Side-chain changes in a nanobody designed against beta-crystallin B2

The target is beta-crystallin B2, with the sequence: MGVIKIIVFEQENFQGRSHEFNAPCTNLKESGMEKVGSILVHSGPWIGYDQQNCKGEQFVFEKGEYPRWDSWTNSRQTDTISSIRPIKVDSQDHKIVLYENLHFTGKKIEIIDDDVPSFHAHGYKERVSSVRVQSGTWVGYQYPGYRGYQYLLEKGEYKDSSDFGAQNTQIQSVRRIRDMQWHQRGTFHPTV

The starting nanobody, numbered sequentially along its chain, is: QLQLVESGGGLVQAGGSMRLSCAASGTTLKGKAGWHRQAPGKQRELVARIIGGVTFYDDSVKGRFTISRDNTKNTVYLQMNSLKVEDTAVYYCAAVVKYEGPRSPDLFDYWGQGTQVTVSS

This is the structural model for those sequences.
């Protein structure tokens, strides 16, 4: 395991007490960090959750400086992060298939080495109820333009929406996780 | 509108010490600050940075250099000890003042003109 480091600050703009983590933390309060105002990701990426034990709403933190996490999500207050863990990054090709119905059935959209900011603009107007991540690591978003709830999609299979942490079947954009390398534009195969 | 002015450079013998200062004017320096250096014929490299009291150092200077900030003087310092000939470079102060959203840890918005540090054997 390489060096993985995230620093969590009590206050916005990297102020107040801070704590460094290099492994999963299932309860930030037990580590003495009751409020999270800003985050510095030295190496990652990481995922944060609004509940303990990596449960609840998901917030993706790629390498970078996050002065106020509420500036990129409108659904939660800044002090709602209760657990964090490193994201399992698959650095191979990026191939994902998203399916209308449970258990990988129905209409699908297949994406190869690309980001899709609007499923609707590419001919996919259906719900997403299951996902197969063949390679790479991805983030699904509730709305077009990478907005709304975030759903981390690590390599593997998600037979229904509860498997990727969604209470509904709405995913309308998806992008590849940003790591140390820029992704080139890949191929996009919108299939029925 | 932020201006950064480096001072404290010059000639020093190997094994010596030197402190660089970076005085900020035009606005209060609250955010990220750092020092970079550029040796002749080489690319500019990050030496040290400070973000809300958390410091980071390039491996080549770790244990020898210390970055610090004095908020009352709006000044960032680089204390350089046990200097080596390979530390010879132009040293630049850099800063970020305003955070509007996520940004790369390697990005700085404002740069000073630099101060020469020459380490002789």

Nothing here was measured in the laboratory; all structures and outcomes are computed predictions.

Step 1 makes the change G52R in the binder's CDR2, and the modelled interaction gets much weaker. G52 lies just within reach of target F9, F14 and Q15, whereas the arginine variant cannot be placed reliably on the target. There is probably too little room here for a long, charged side chain. The starting design remains the parent sequence.

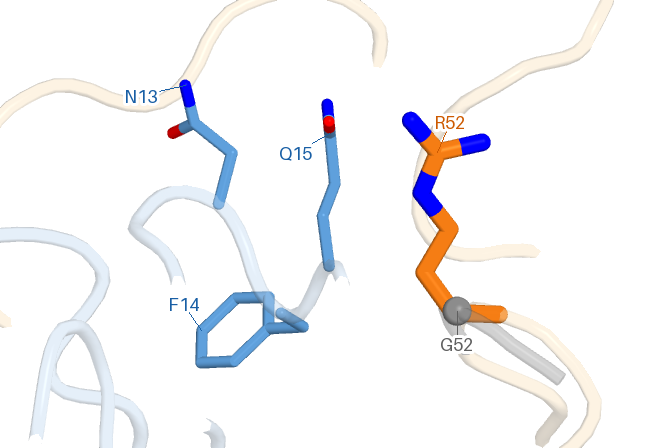
Binder G52R, with the old residue in gray, the new one in orange and target N13, F14 and Q15 in blue. In every panel, a dashed line is a polar contact in that particular model; the discussion ignores those that don't recur across predictions.

In step 2, K32M in CDR1 leaves the nanobody far less likely to bind, by the model. Binder K32 rests against target E65 and forms a salt bridge with it. Methionine offers similar reach without the charge, and no dependable complex emerges, which suggests that the charge pairing matters. K32 is retained.

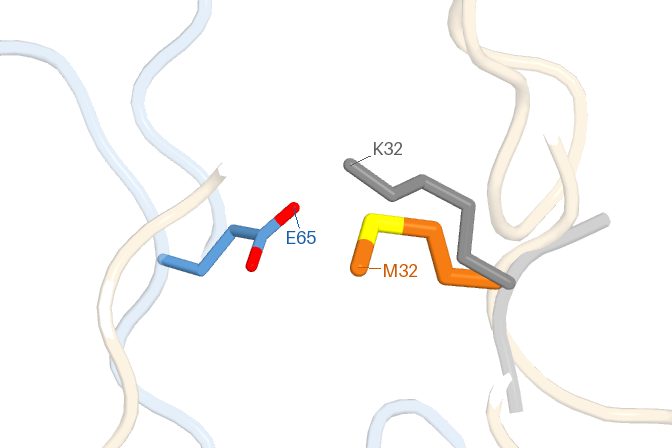
Binder K32M beside target E65.

Step 3 introduces P105Y in CDR3, which is expected to hurt. The proline sits against target K63 and G64, but with tyrosine the binding mode becomes uncertain. The aromatic ring may fit poorly, or the loop may miss the rigidity of proline. The parent sequence stands.

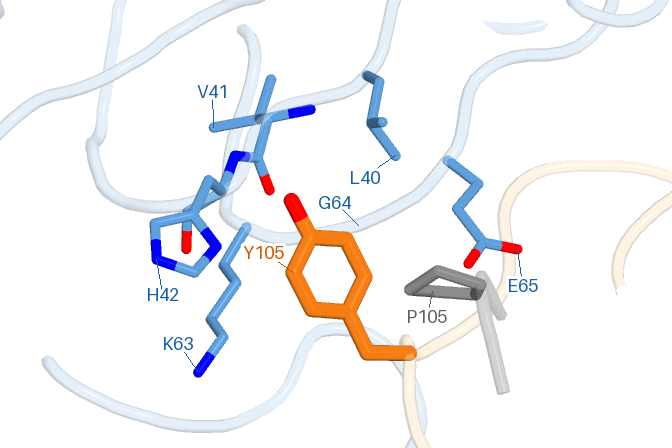
Binder P105Y with target L40, H42, K63, G64 and E65.

Step 4 combines G101A and P105L, and the pair is about level with the parent sequence by the score. The binder shifts, and L105 adds target L40, H42 and E65 to the proline's contacts. G101 grazes target E65, P67 and S71, while A101 grazes only P67. The broader contact brings no net gain, and neither change is kept.

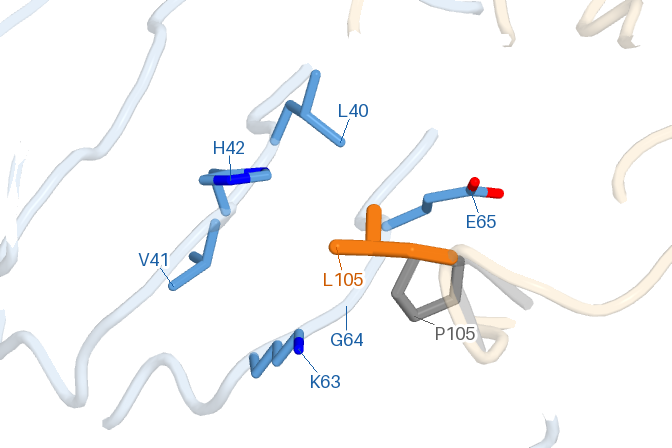
Binder P105L, with the old binder laid onto the new pose, near target L40, H42, K63, G64 and E65.

With S104M in CDR3, step 5 makes the modelled interaction stronger. Serine and methionine both make only marginal contact with target E65, so the contacts do not explain the gain from this longer, less polar side chain. M104 becomes part of the parent sequence.

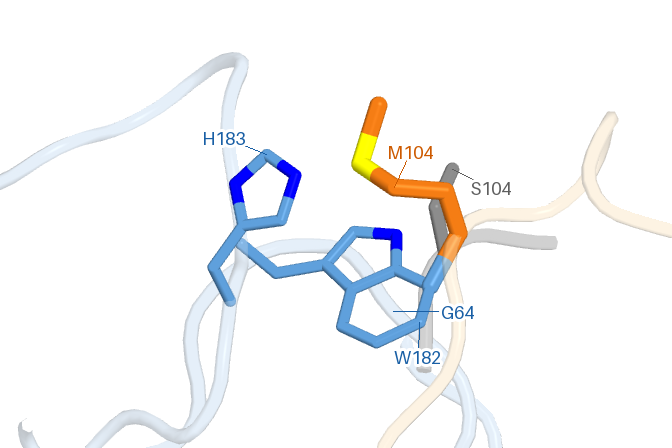
Binder S104M with target G64, W182 and H183.

Step 6, G101P, is computed to be highly unfavorable. The glycine skims target E65, P67, R68 and S71, and the proline variant finds no convincing position. Proline sharply restricts the backbone and may forbid a bend that CDR3 needs here. Glycine stays.

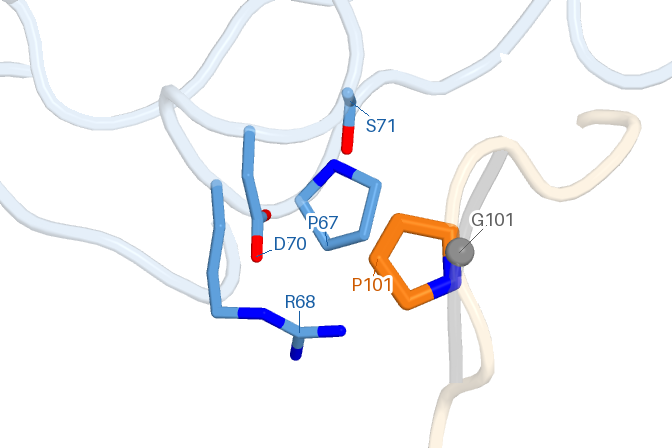
Binder G101P, laid onto the earlier design's pose, near target P67, R68, D70 and S71.

Step 7 pairs M104Y with P105D and is expected to make little difference. Y104 gains contact with target F188, while D105 brushes only E65 where the proline brushes both K63 and E65. Binder R103 settles against E65, but binder R49 loses its salt bridge to that residue and binder F56 leaves target I7. These effects may cancel, and the pair is not adopted.

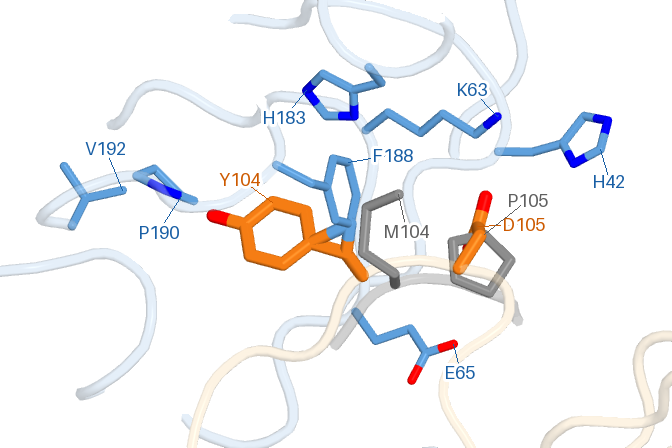
Binder M104Y and P105D with target H42, K63, E65, H183 and F188.

In step 8, M104L with P105L is inferior by the score. L104 only skirts target E65 and Q181, while L105 again spreads across L40, H42 and K63 through E65. Binder R103 gains contact with E65, and the R49 salt bridge disappears. Since step 7 loses that bridge at no net cost, its loss is an incomplete explanation. Both changes are dropped.

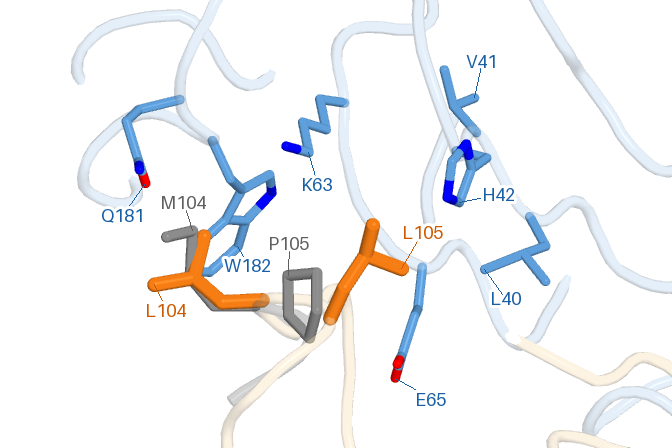
Binder P105L and M104L with target L40, H42, K63, E65, Q181 and W182.

Step 9 makes F56N in CDR2, and the predicted interaction becomes much weaker. The phenyl ring covers target I7, L40 and H42, a largely nonpolar patch on the strands. Asparagine is probably too small and polar to replace it, and the model cannot settle on a complex. F56 is kept.

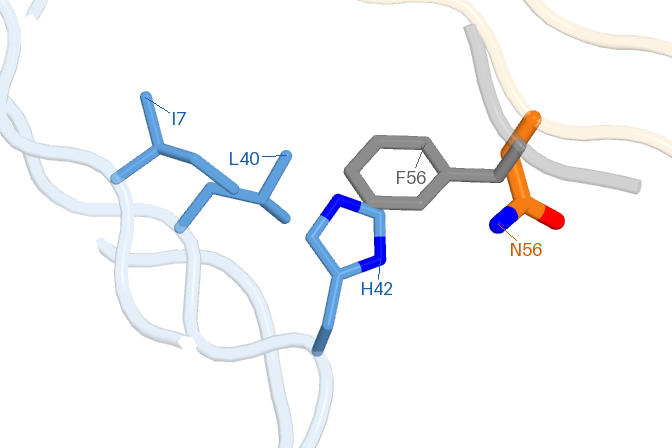
Binder F56N with target I7, L40 and H42.

P105K, in step 10, is computed to be unfavorable. The binder moves, and the proline's light contacts with target K63 and E65 give way to a glancing one with W182. Binder R103 and M104 gain contacts with target E65 and Y66, respectively. However, the R49 salt bridge breaks, binder Y99 leaves target N13, and binder E100 loses a backbone hydrogen bond to target R68. Binder D106 also approaches E65, where the like charges probably repel. Proline is retained.

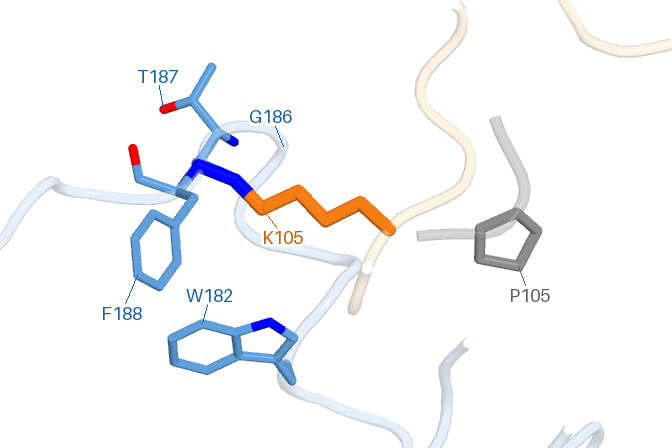
Binder P105K, with the old binder laid onto the new pose, near target W182, G186, T187 and F188.

Step 11 brings Y99F and P102L into CDR3, leaving the nanobody about as likely to bind, by the model. F99 preserves the tyrosine's contacts with target N13, F14 and P67 and its backbone hydrogen bond to R68, so the hydroxyl appears dispensable. L102 keeps target Y66 and exchanges S71 for G64 and E65, while binder F56 loses target I7. The parent sequence is unchanged.

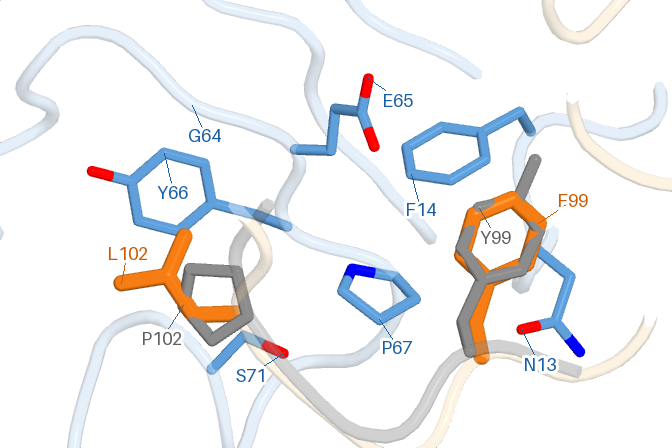
Binder Y99F and P102L with target N13, F14, G64, E65, Y66 and P67.

Step 12 combines T28S in CDR1 with P102F, and the result is superior by the score. Neither residue at position 28 has a lasting target contact. Where P102 meets target Y66 and S71, F102 lies across K63, G64, E65, Y66 and W182. Binder V54 takes over target I7 from F56, and binder P105 gains target G64. The ring's wider coverage is a plausible cause, although the changes are not tested separately. Both enter the parent sequence.

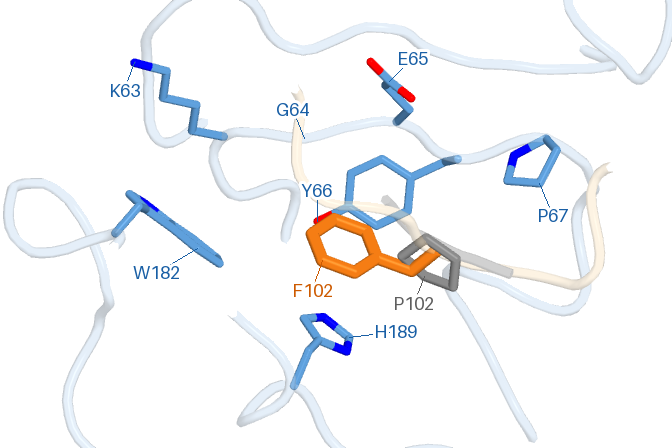
Binder P102F with target K63, G64, E65, Y66 and W182.

In step 13, G101K is expected to hurt severely. In place of the glycine's faint contacts, lysine reaches target D70 and makes a backbone hydrogen bond to S71, while binder R49 loses its bridge to target E65. Alongside the tolerated alanine and the damaging proline, this suggests that position 101 needs a small residue with an adaptable backbone. The change is discarded.

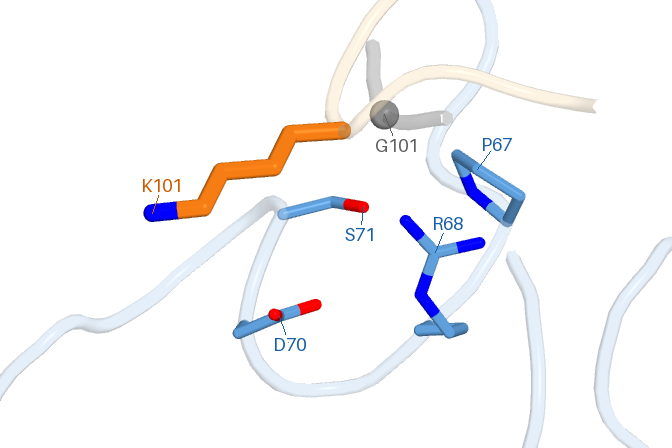
Binder G101K with target P67, R68, D70 and S71.

Step 14, R49S with F102L, is computed to be roughly neutral. Serine gives up the salt bridge to target E65 and forms no stable contact. L102 holds target G64, E65 and Y66 but releases K63 and W182, and binder F56 regains target I7. The bridge seems expendable in this combination, and leucine seems an adequate substitute for the ring. Neither change is carried forward.

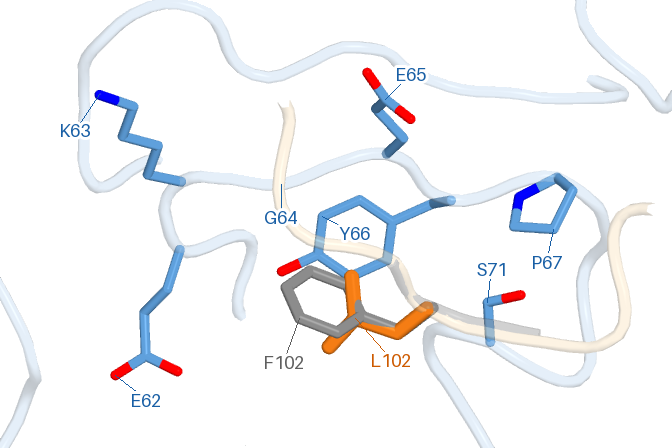
Binder F102L with target K63, G64, E65 and Y66.

With F102G in step 15, the modelled interaction gets far weaker. Glycine makes a backbone-to-backbone hydrogen bond with target E65 but cannot cover the surface under the ring. The binder shifts, and its R49 and I51 lose E65 as R103 gains it. Since proline, leucine and phenylalanine all serve here, nonpolar bulk probably helps seat the loop. F102 stays.

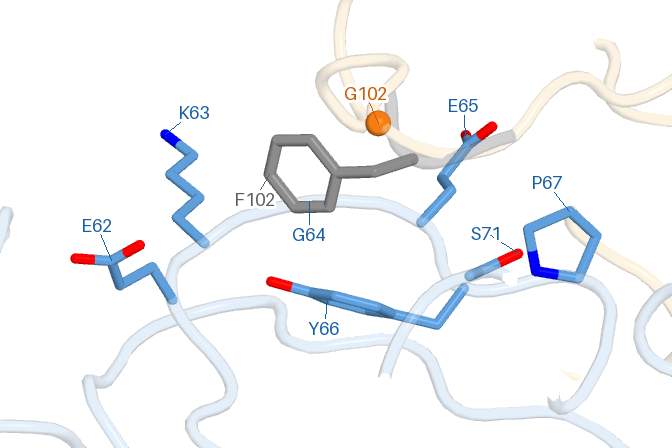
Binder F102G with target K63, G64, E65 and Y66.

Step 16 introduces Y99R, which makes binding much less likely, by the model. Tyrosine nestles against target N13, F14 and P67, whereas arginine yields no trustworthy arrangement. The rings of F14 and P67 probably suit an aromatic partner better than a flexible, charged one. The parent sequence keeps Y99.

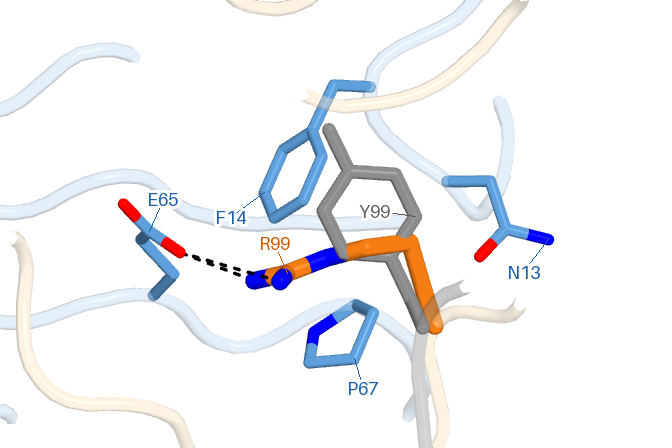
Binder Y99R with target N13, F14, E65 and P67.

In step 17, R49K leaves the modelled interaction essentially unchanged. Lysine conserves the charge but does not maintain the salt bridge to target E65. Binder R103 gains contact with E65, while binder I51 and V54 lose E65 and I7, respectively. The bridge again looks optional, and the change is not adopted.

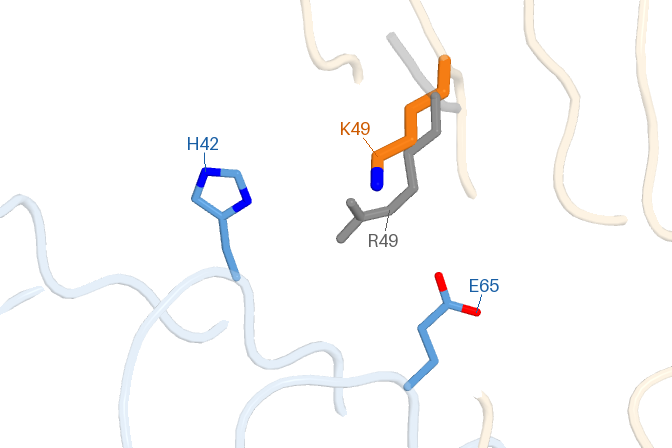
Binder R49K with target H42 and E65.

Step 18 makes L107N in CDR3, which is computed to be highly favorable. Neither side chain holds a persistent contact with the target, although binder F56 recovers target I7. The contacts do not account for so large a gain; an indirect effect on loop shape is one possibility. N107 joins the parent sequence.

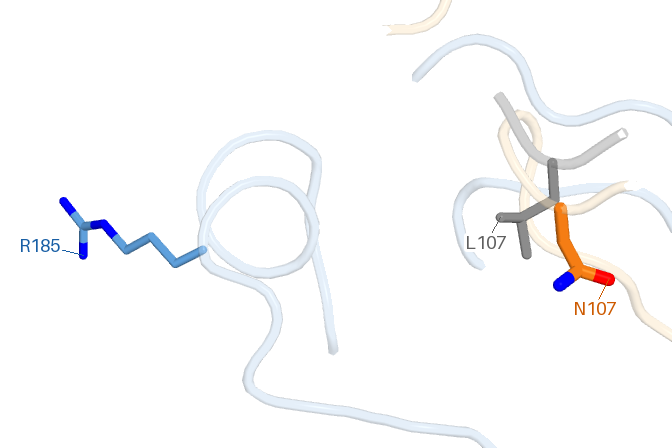
Binder L107N with target R185.

The best design carries T28S, P102F, M104 from S104M, and L107N. It is far superior to the start by the score, and its interface is predicted with confidence.

Its sequence is: QLQLVESGGGLVQAGGSMRLSCAASGTSLKGKAGWHRQAPGKQRELVARIIGGVTFYDDSVKGRFTISRDNTKNTVYLQMNSLKVEDTAVYYCAAVVKYEGFRMPDNFDYWGQGTQVTVSS

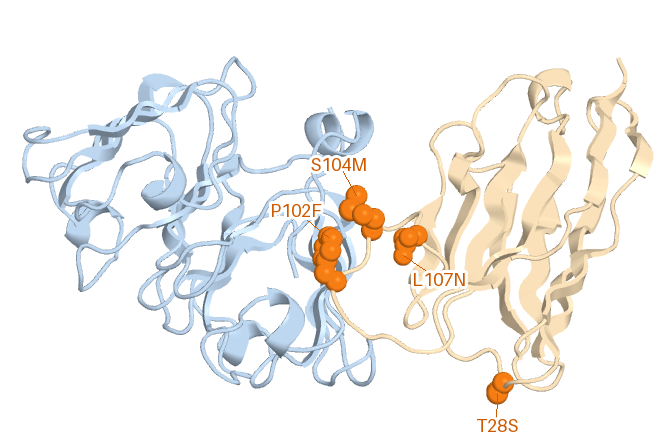
The whole final complex, with the target in pale blue, the binder in pale orange and side chains that differ from the start as orange spheres.

The predictions favor a binder that meets target E65 with a positive charge and covers the surrounding surface with nonpolar side chains. Binder K32 supplies the salt bridge that appears to matter, while the one from R49 can be spared, and R103 pairs its backbone with that of E65. Aromatic residues suit binder position 56, over target I7, L40 and H42, and position 99, against target N13, F14 and P67. Binder I51 touches both patches, although it is never varied. Position 102 favors a substantial hydrophobic side chain, and in the final design its phenylalanine meets target K63, G64, Y66 and P190.

Elsewhere in the binder, the model prefers methionine at 104, which finally rests against target H183, and asparagine at 107, despite its lack of steady contact. Glycine is best kept at 52 and 101, and no variant that replaces P105 improves on its parent sequence, even with added contacts. The predictions argue against removing the charge at 32, replacing the rings at 56 or 99 with polar or charged groups, and stripping the side chain from 102. They also disfavor arginine at 52, proline or lysine at 101, and tyrosine or lysine at 105.